Researcher: The binder covers a surface of helices and loops on a Pseudomonas protein containing the C-terminal domain of the microcin J25-processing protein McjB.

The target sequence is MNRDELMNLFDPMQEAELECDGFSRVVASVLIEKGLKPTLMAGTLTIRDRSVQPHFWVTFDGWTIDYQVRRWLGNEPWIPHGVFHQSDTEAVYAGTEVAAYVIPTGIRTLMLMSTKDLISQSQG

The starting minibinder is MIEILQEAEEKVKEGVKNGNAFEVMKKILRDVAIALKNSKKYTEEEKGELFRAAASVVFNYYFAYYLGNPGDLEYARRYLKKLIKKLRQ

The predicted pose of the binder on its target:
């Protein structure tokens, strides 16, 4: 799966009201469901003199998948976003693998719901 | 909102046990979303941050009980403690 295919899959999810842990779990789940072998990571992200811990991200086939960097570390041009090679950035990821599983479809749908949609479904 | 979150672990645990975790978590998250929508204490950006934090707690309780991973449970409990402290400020 190339970068464009990964971006097409996950760019639409970036509006989900999830923190990095929930977002990364969904990313890993989607890839596992497709028969792929992602790695779900937890640890510290450092760029220059800025860091965040705990932080969650996914690696797959040499790609780093992380749509949450700028939420924590800023919007400067040297702050990566989305799908990228770590080596092309100043980002330093240090962490360990966390278990990843296929999330049941109903639960994944709930994880991706907006608060607006969640409130409007009061009759369900 | 604090009361909703303080009860979340037991409700999610029972939901997983009884096979209705989806409905239990949906109600918890909906109640949190409504409480935040009605709040005059927070900006819209802060409401988004608080909802995402609450969702993280709820879903980590789900993964802890559904998968039986004690590390996820400890993470959820610690994160809830930090969130409640922030909500009381």
């Amino acid at each position: 799966m190339n970068r464009d295919e990964l971006m097409n899959l996950f760019d639409p999810m970036q509006e989900a009201e999830l923190e990095c842990d929930g977002f990364s779990r969904v990313v890993a789940s989607v890839l596992i469901e497709k028969g792929l072998k992602p790695t779900l990571m937890a640890g510290t992200l450092t760029i220059r003199d800025r860091s965040v811990q705990p932080h969650f991200w996914v690696t797959f086939d040499g790609w780093t998948i992380d749509y949450q960097v700028r939420r924590w570390l800023g919007n400067e041009p040297w702050i990566p976003h989305g799908v990228f090679h770590q080596s092309d950035t100043e980002a330093v990821y240090a962490g360990t693998e966390v278990a990843a599983y296929v999330i049941p479809t109903g639960i994944r749908t709930l994880m991706l719901m907006s608060t607006k949609d969640l409130i409007s479904q009061s009759q369900g | 909102m604090i009361e909703i979150l303080q009860e979340a672990e037991e409700k999610v645990k029972e939901g997983v046990k009884n096979g209705n975790a989806f409905e239990v978590m949906k109600k918890i998250l909906r109640d949190v979303a409504i409480a935040l929508k009605n709040s005059k204490k927070y900006t819209e950006e802060e409401k988004g941050e608080l909802f995402r934090a609450a969702a993280s707690v709820v879903f980590n309780y789900y993964f802890a009980y559904y998968l039986g991973n004690p590390g996820d449970l400890e993470y959820a409990r610690r994160y809830l403690k930090k969130l409640i402290k922030k909500l009381r400020q």

Modeller: That surface has a hydrophobic stretch, from Ile103 to Ile119, and a charged patch including Glu17, Glu19, Asp21, Arg25 and Arg71. The binder's second and third helices do most of the covering. All structures and binding changes here are computed, not measured.

Researcher: How would binding shift if the binder took on lysine in place of Ile34 and leucine in place of Phe51?

Modeller: It would likely weaken, so the start remains the current lead. Lys34 loses isoleucine's contact with target Ile119, while Leu51 keeps target Thr115 and Leu118 but no longer reaches Glu17. Either loss of packing could be responsible.

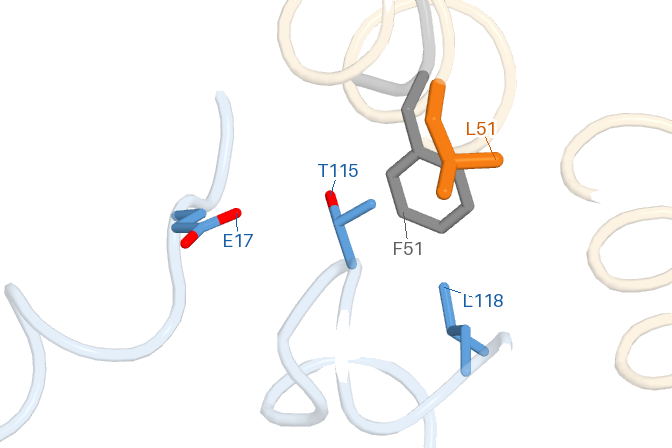
Leucine (orange) in place of Phe51 (gray), with target Glu17, Thr115 and Leu118 in blue. Only one of the repeated predictions is pictured each time, with dashes for its possible hydrogen bonds; the text counts only contacts that most of the models share.

Researcher: Say whether valine in place of Arg30, with methionine in place of Tyr62, raises binding.

Modeller: It doesn't; predicted binding falls sharply. Val30 still touches target Leu118 but loses the hydrogen bond to Ile119's backbone. Met62 keeps target Ile107, though a flexible chain may cover it less well than a ring. The two effects aren't separated.

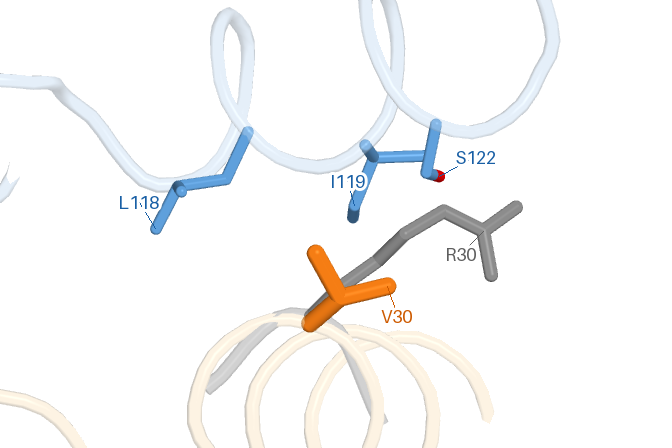
Valine in place of Arg30, with target Leu118, Ile119 and Ser122.

Researcher: Does glutamate in place of Arg52 make this a better binder?

Modeller: No, it is predicted to be no different. Arg52 sits near the like charge of target Arg71, and glutamate forms a salt bridge there while losing contact with target Glu19. Nearby acidic residues may offset the attraction.

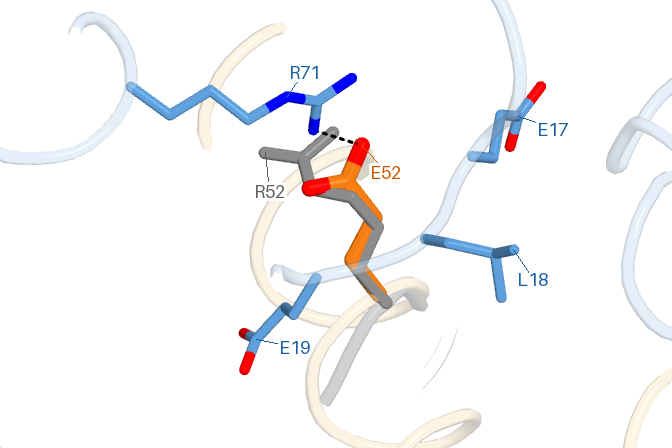
Glutamate in place of Arg52, with target Glu17, Leu18, Glu19 and Arg71.

Researcher: Would the design with isoleucine in place of Arg30 bind less well than the current lead?

Modeller: No, it is expected to bind about as well. Ile30 rests against target Leu118 and Ser122 without arginine's hydrogen bond to the target backbone, suggesting that bond is dispensable.

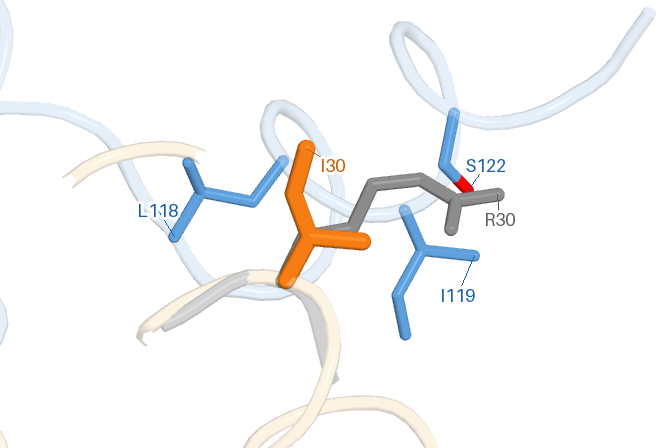
Isoleucine in place of Arg30, with target Leu118, Ile119 and Ser122.

Researcher: How does the design with tyrosine in place of Phe51 compare with the current lead in affinity?

Modeller: It outperforms it in the prediction and becomes the current lead. Both rings, on the third helix, lie against target Glu17, Thr115 and Leu118. The hydroxyl may suit this partly polar spot, but no new contact explains the gain.

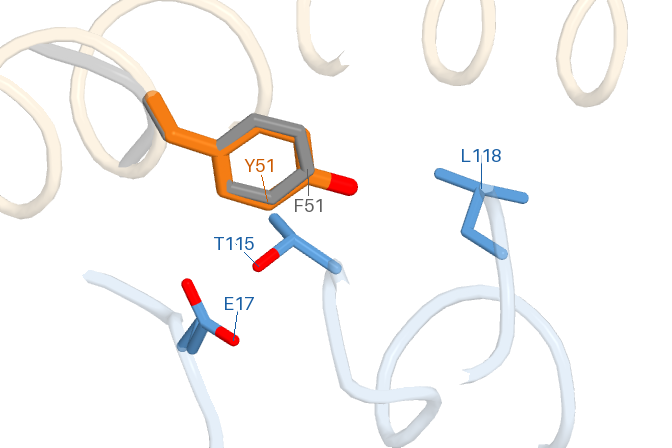
Tyrosine in place of Phe51, with target Glu17, Thr115 and Leu118.

Researcher: Verdict on phenylalanine in place of Leu67 and leucine in place of Asp72?

Modeller: Beneficial, as modelled, and both join Tyr51 in the current lead. Phe67 meets target Tyr101 as leucine does, and binder Asn69 gains a hydrogen bond to that tyrosine. Leu72, on the fourth helix, gives up a salt bridge with target Arg25. Contact between rings may outweigh that loss, but neither edit is isolated.

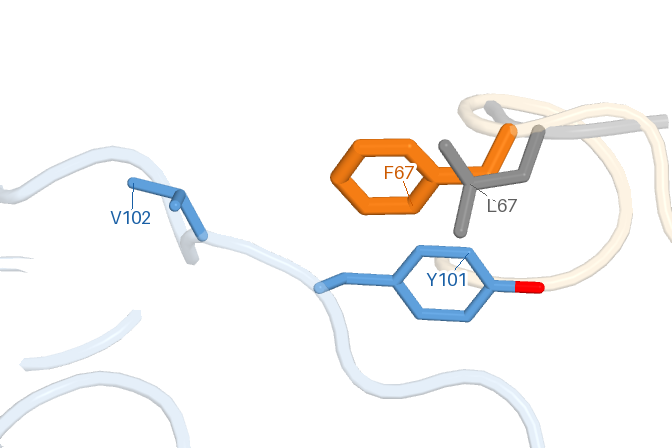
Phenylalanine in place of Leu67, with target Tyr101 and Val102.

Researcher: How would binding shift with lysine in place of Phe59?

Modeller: It is predicted to weaken. Phe59, midway along the third helix, nestles against target Leu18, Leu110 and Met111; lysine keeps only Met111. A charge probably fits poorly among these hydrophobic side chains.

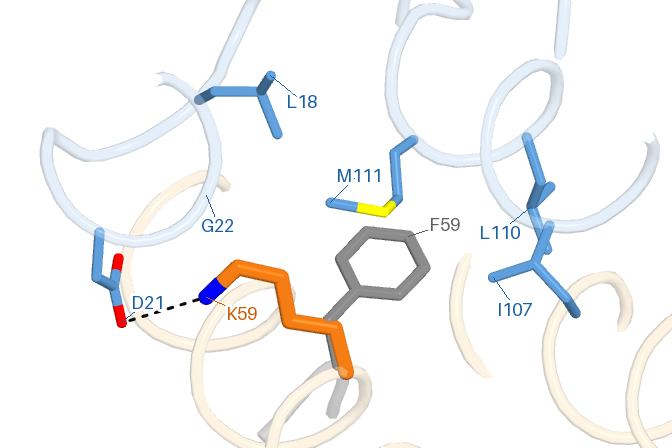
Lysine in place of Phe59, with target residues including Leu18, Leu110 and Met111.

Researcher: Say whether arginine in place of Met25, with isoleucine in place of Arg52, raises binding.

Modeller: It doesn't; computed binding drops steeply. Arg25, on the binder's second helix, keeps methionine's contact with target Ile107, while Ile52 lies against the charged patch without repelling target Arg71. A charge beside hydrophobic Ile107 is a plausible cost, though either edit could contribute.

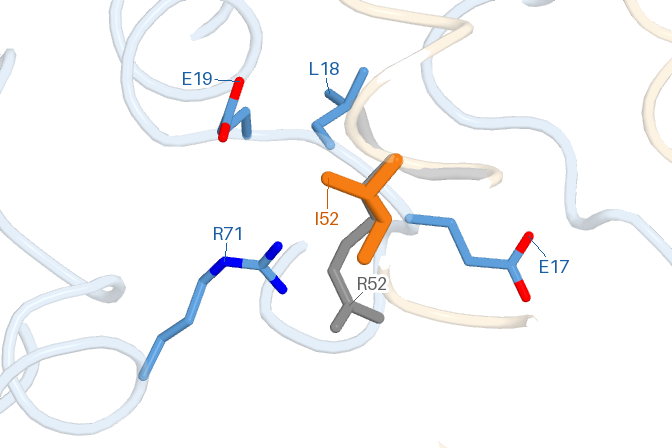
Isoleucine in place of Arg52, with target Glu17, Leu18, Glu19 and Arg71.

Researcher: Do tyrosine in place of Leu29 and histidine in place of Arg52 make a better binder?

Modeller: No, a far worse one, by prediction. Tyr29 reaches target Leu118 as well as Leu110, and His52 hydrogen-bonds to target Arg71 but leaves Leu18. Binder Phe59 also loses target Leu110, so the bulkier tyrosine may crowd it, although histidine's share is unknown.

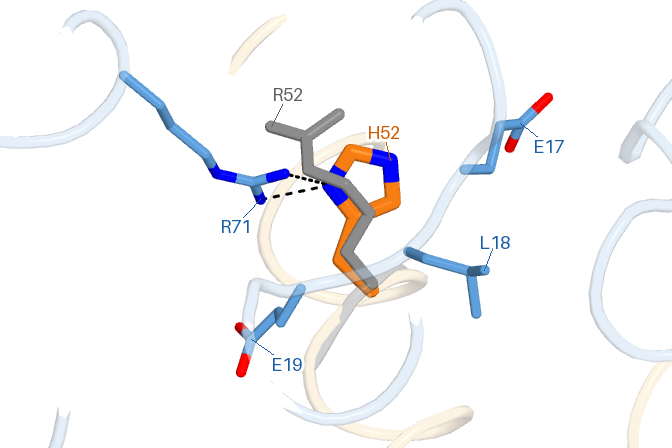
Histidine in place of Arg52, with target Glu17, Leu18, Glu19 and Arg71.

Researcher: Would the design with valine in place of both Tyr62 and Asn69 bind less well than the current lead?

Modeller: Yes, less well, as modelled. Tyr62 covers target Pro104 and Ile107, whereas valine only grazes Ile107. In the binder's loop, Val69 touches target Tyr101 but loses asparagine's hydrogen bond. Both losses may matter.

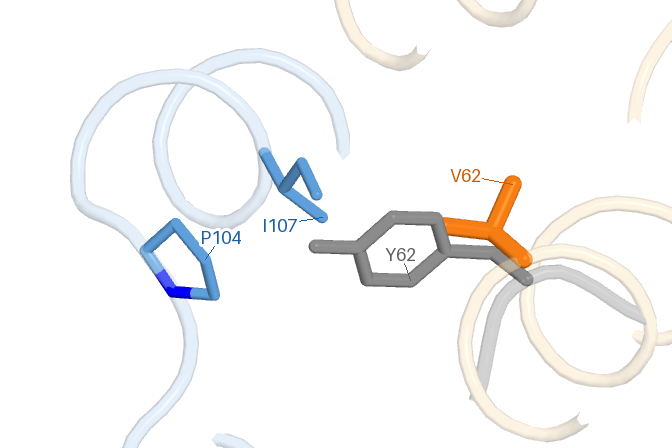
Valine in place of Tyr62, with target Pro104 and Ile107.

Researcher: How does affinity compare with the current lead given valine in place of both Met25 and Arg52?

Modeller: The predicted affinities match closely. Val25 keeps target Ile107 and adds Leu110, while Val52 trades target Arg71 for Glu19. A smaller hydrophobic residue seems adequate at binder position 25, at least in this pairing.

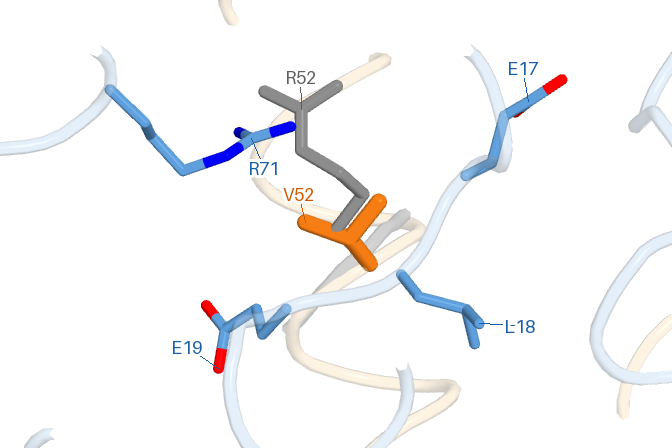
Valine in place of Arg52, with target Glu17, Leu18, Glu19 and Arg71.

Researcher: Verdict on serine in place of Arg30?

Modeller: Neutral, by prediction. In the current lead, Arg30 leans on target Leu118 and hydrogen-bonds to its backbone. Serine merely brushes target Leu118 and Ser122, so arginine's contacts apparently add little.

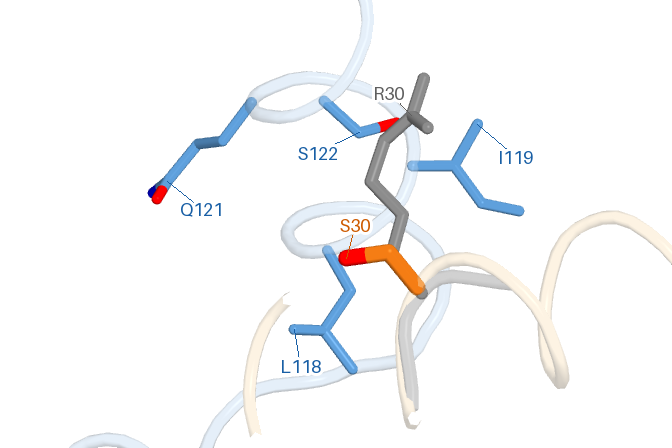
Serine in place of Arg30, with target Leu118, Ile119, Gln121 and Ser122.

Researcher: How would binding shift with proline in place of Arg52?

Modeller: It is not expected to shift. Proline keeps the contacts with target Glu17, Leu18 and Arg71 and removes the charge repulsion. It usually strains a helix, yet no net penalty appears here.

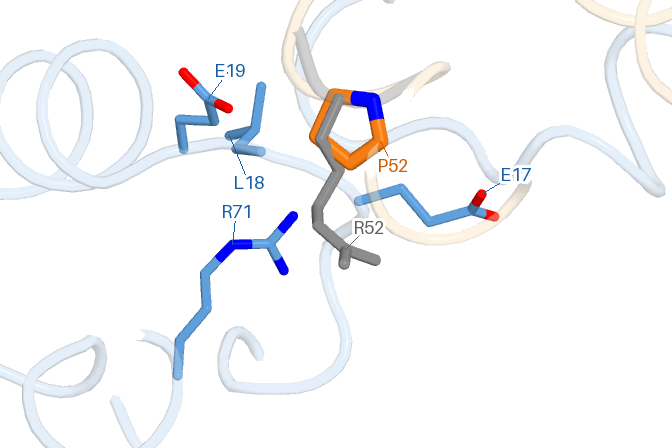
Proline in place of Arg52, with target Glu17, Leu18, Glu19 and Arg71.

Researcher: Say whether arginine in place of both Phe22 and Glu49 raises binding.

Modeller: It doesn't; computed binding is flat. Arg22 keeps target Gly106 and Ile107 but loses Leu110, and binder position 49 hardly reaches target Glu19 either way. Arginine's long hydrocarbon stem may partly stand in for the ring.

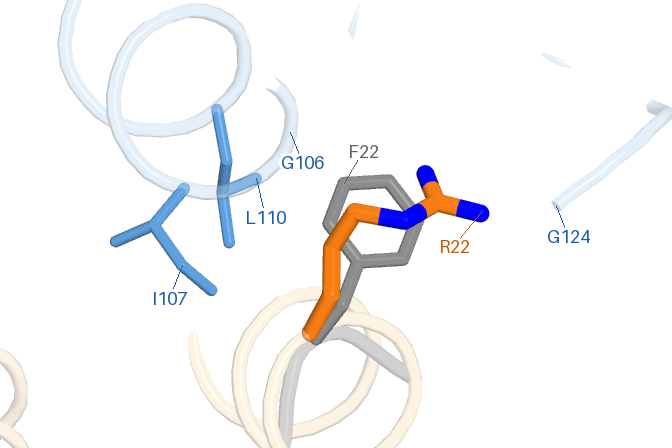
Arginine in place of Phe22, with target residues including Gly106, Ile107 and Leu110.

Researcher: Do glutamate in place of Arg30 and tyrosine in place of Phe67 make a better binder?

Modeller: No, it is modelled as no different. Glu30 still touches target Leu118 but loses the backbone hydrogen bond. Tyr67 stays against target Tyr101 and adds a hydrogen bond to Val102's backbone. The changes may be minor or may cancel.

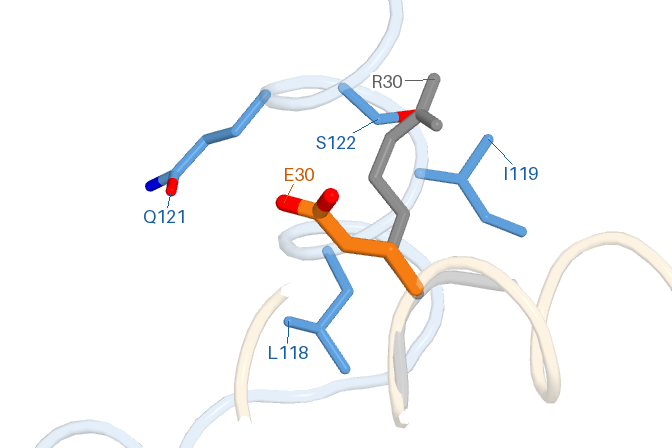
Glutamate in place of Arg30, with target Leu118, Ile119, Gln121 and Ser122.

Researcher: Would the design with tryptophan in place of Tyr51 bind less well than the current lead?

Modeller: No, about as well, by prediction. Tryptophan keeps target Glu17, Thr115 and Leu118 and adds a hydrogen bond to Glu17's backbone. The site seems to accept a larger ring without rewarding it.

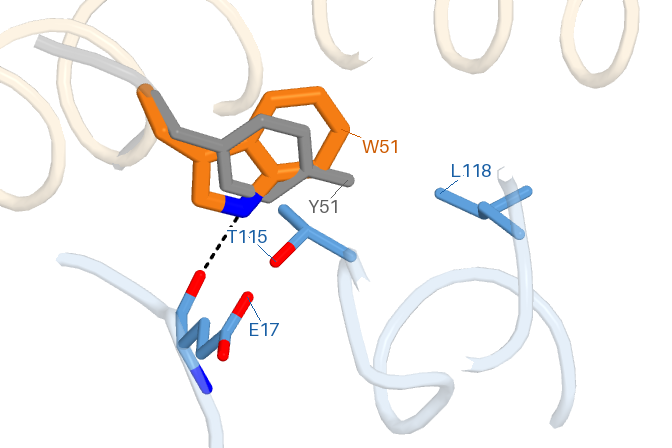
Tryptophan in place of Tyr51, with target Glu17, Thr115 and Leu118.

Researcher: How does affinity compare given threonine in place of Asn20 and lysine in place of Tyr79?

Modeller: Predicted affinity closely matches the current lead's. Neither residue at binder position 20 makes lasting contact with the target. Lys79, on the fourth helix, replaces tyrosine's hydrogen bond and packing at target Glu19 with a salt bridge, plausibly an even trade.

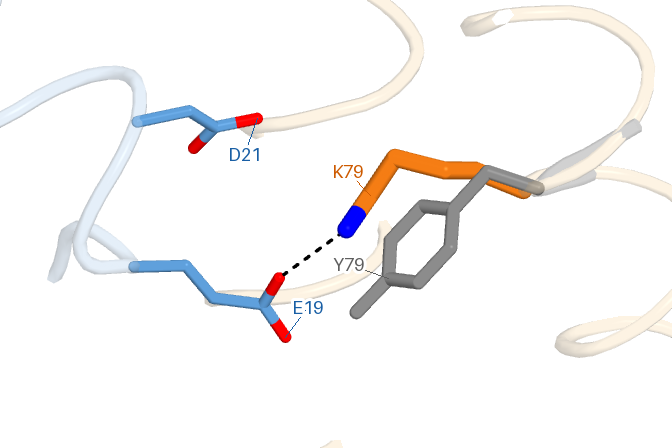
Lysine in place of Tyr79, with target Glu19 and Asp21.

Researcher: Verdict on asparagine in place of Lys37?

Modeller: Neutral, as computed. Both side chains touch target Ile119 from the second helix, so lysine's charge and length appear unnecessary.

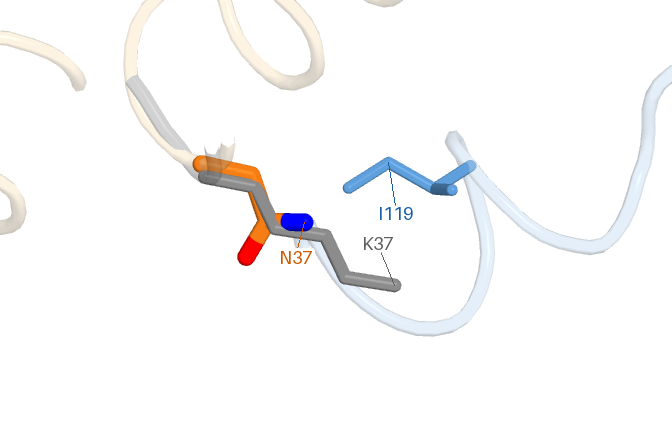
Asparagine in place of Lys37, with target Ile119.

Researcher: How would binding shift with glutamate in place of Ala33?

Modeller: It is predicted to stay about level. Glutamate keeps alanine's contacts with target Thr115 and Ile119. Binder Leu29, Arg30 and Lys37 lose contacts, while binder Arg52 gains a salt bridge with target Glu17, perhaps compensating.

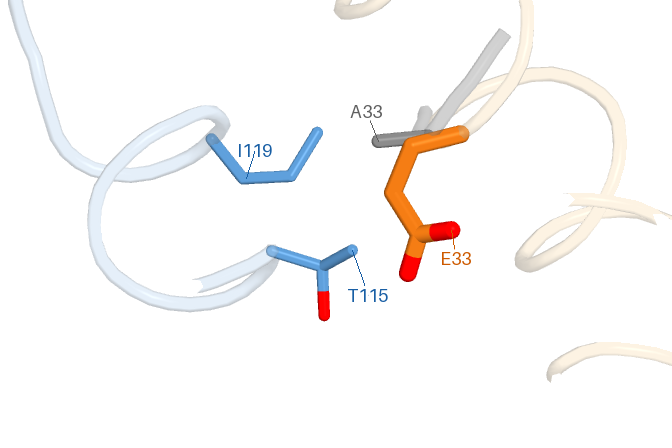
Glutamate in place of Ala33, with target Thr115 and Ile119.

Researcher: Which design is best overall?

Modeller: The one with tyrosine in place of Phe51, phenylalanine in place of Leu67 and leucine in place of Asp72. It is predicted to bind far better than the start, and its interface is modelled with confidence.

Its sequence is MIEILQEAEEKVKEGVKNGNAFEVMKKILRDVAIALKNSKKYTEEEKGELYRAAASVVFNYYFAYYFGNPGLLEYARRYLKKLIKKLRQ

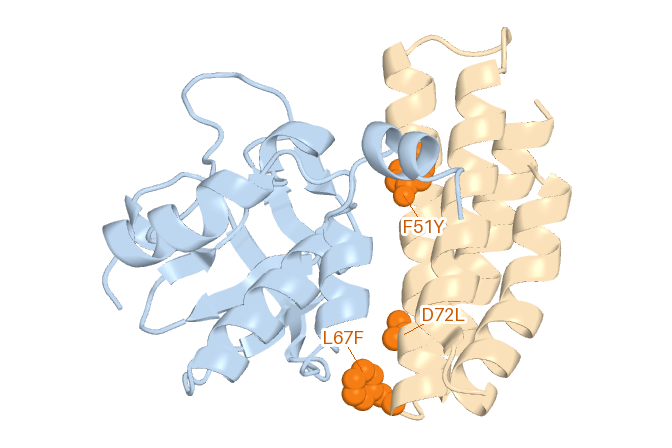
The final complex, target pale blue and binder pale orange, with binder Tyr51, Phe67 and Leu72 as orange spheres.

Researcher: What does this target want from a binder?

Modeller: The predictions favor aromatic rings along the binder's third helix. The clearest cases are Phe59, against target Leu18, Leu110 and Met111, and tyrosine or tryptophan at position 51, against target Glu17, Thr115 and Leu118. Paired edits suggest, less firmly, keeping Tyr62 over target Pro104 and Ile107, a ring at binder position 67 beside target Tyr101, and modest hydrophobic residues at binder positions 25, 29 and 34.

Binder Ser56 and Asn60 hydrogen-bond to target Asp21, though no edit probes them. Binder positions 30 and 52 accept varied side chains, and an added salt bridge or hydrogen bond need not improve predicted binding. The predictions disfavor lysine at binder position 59 and, on paired evidence only, arginine at 25, a bulky ring at 29, and losing the ring at 51 or 62.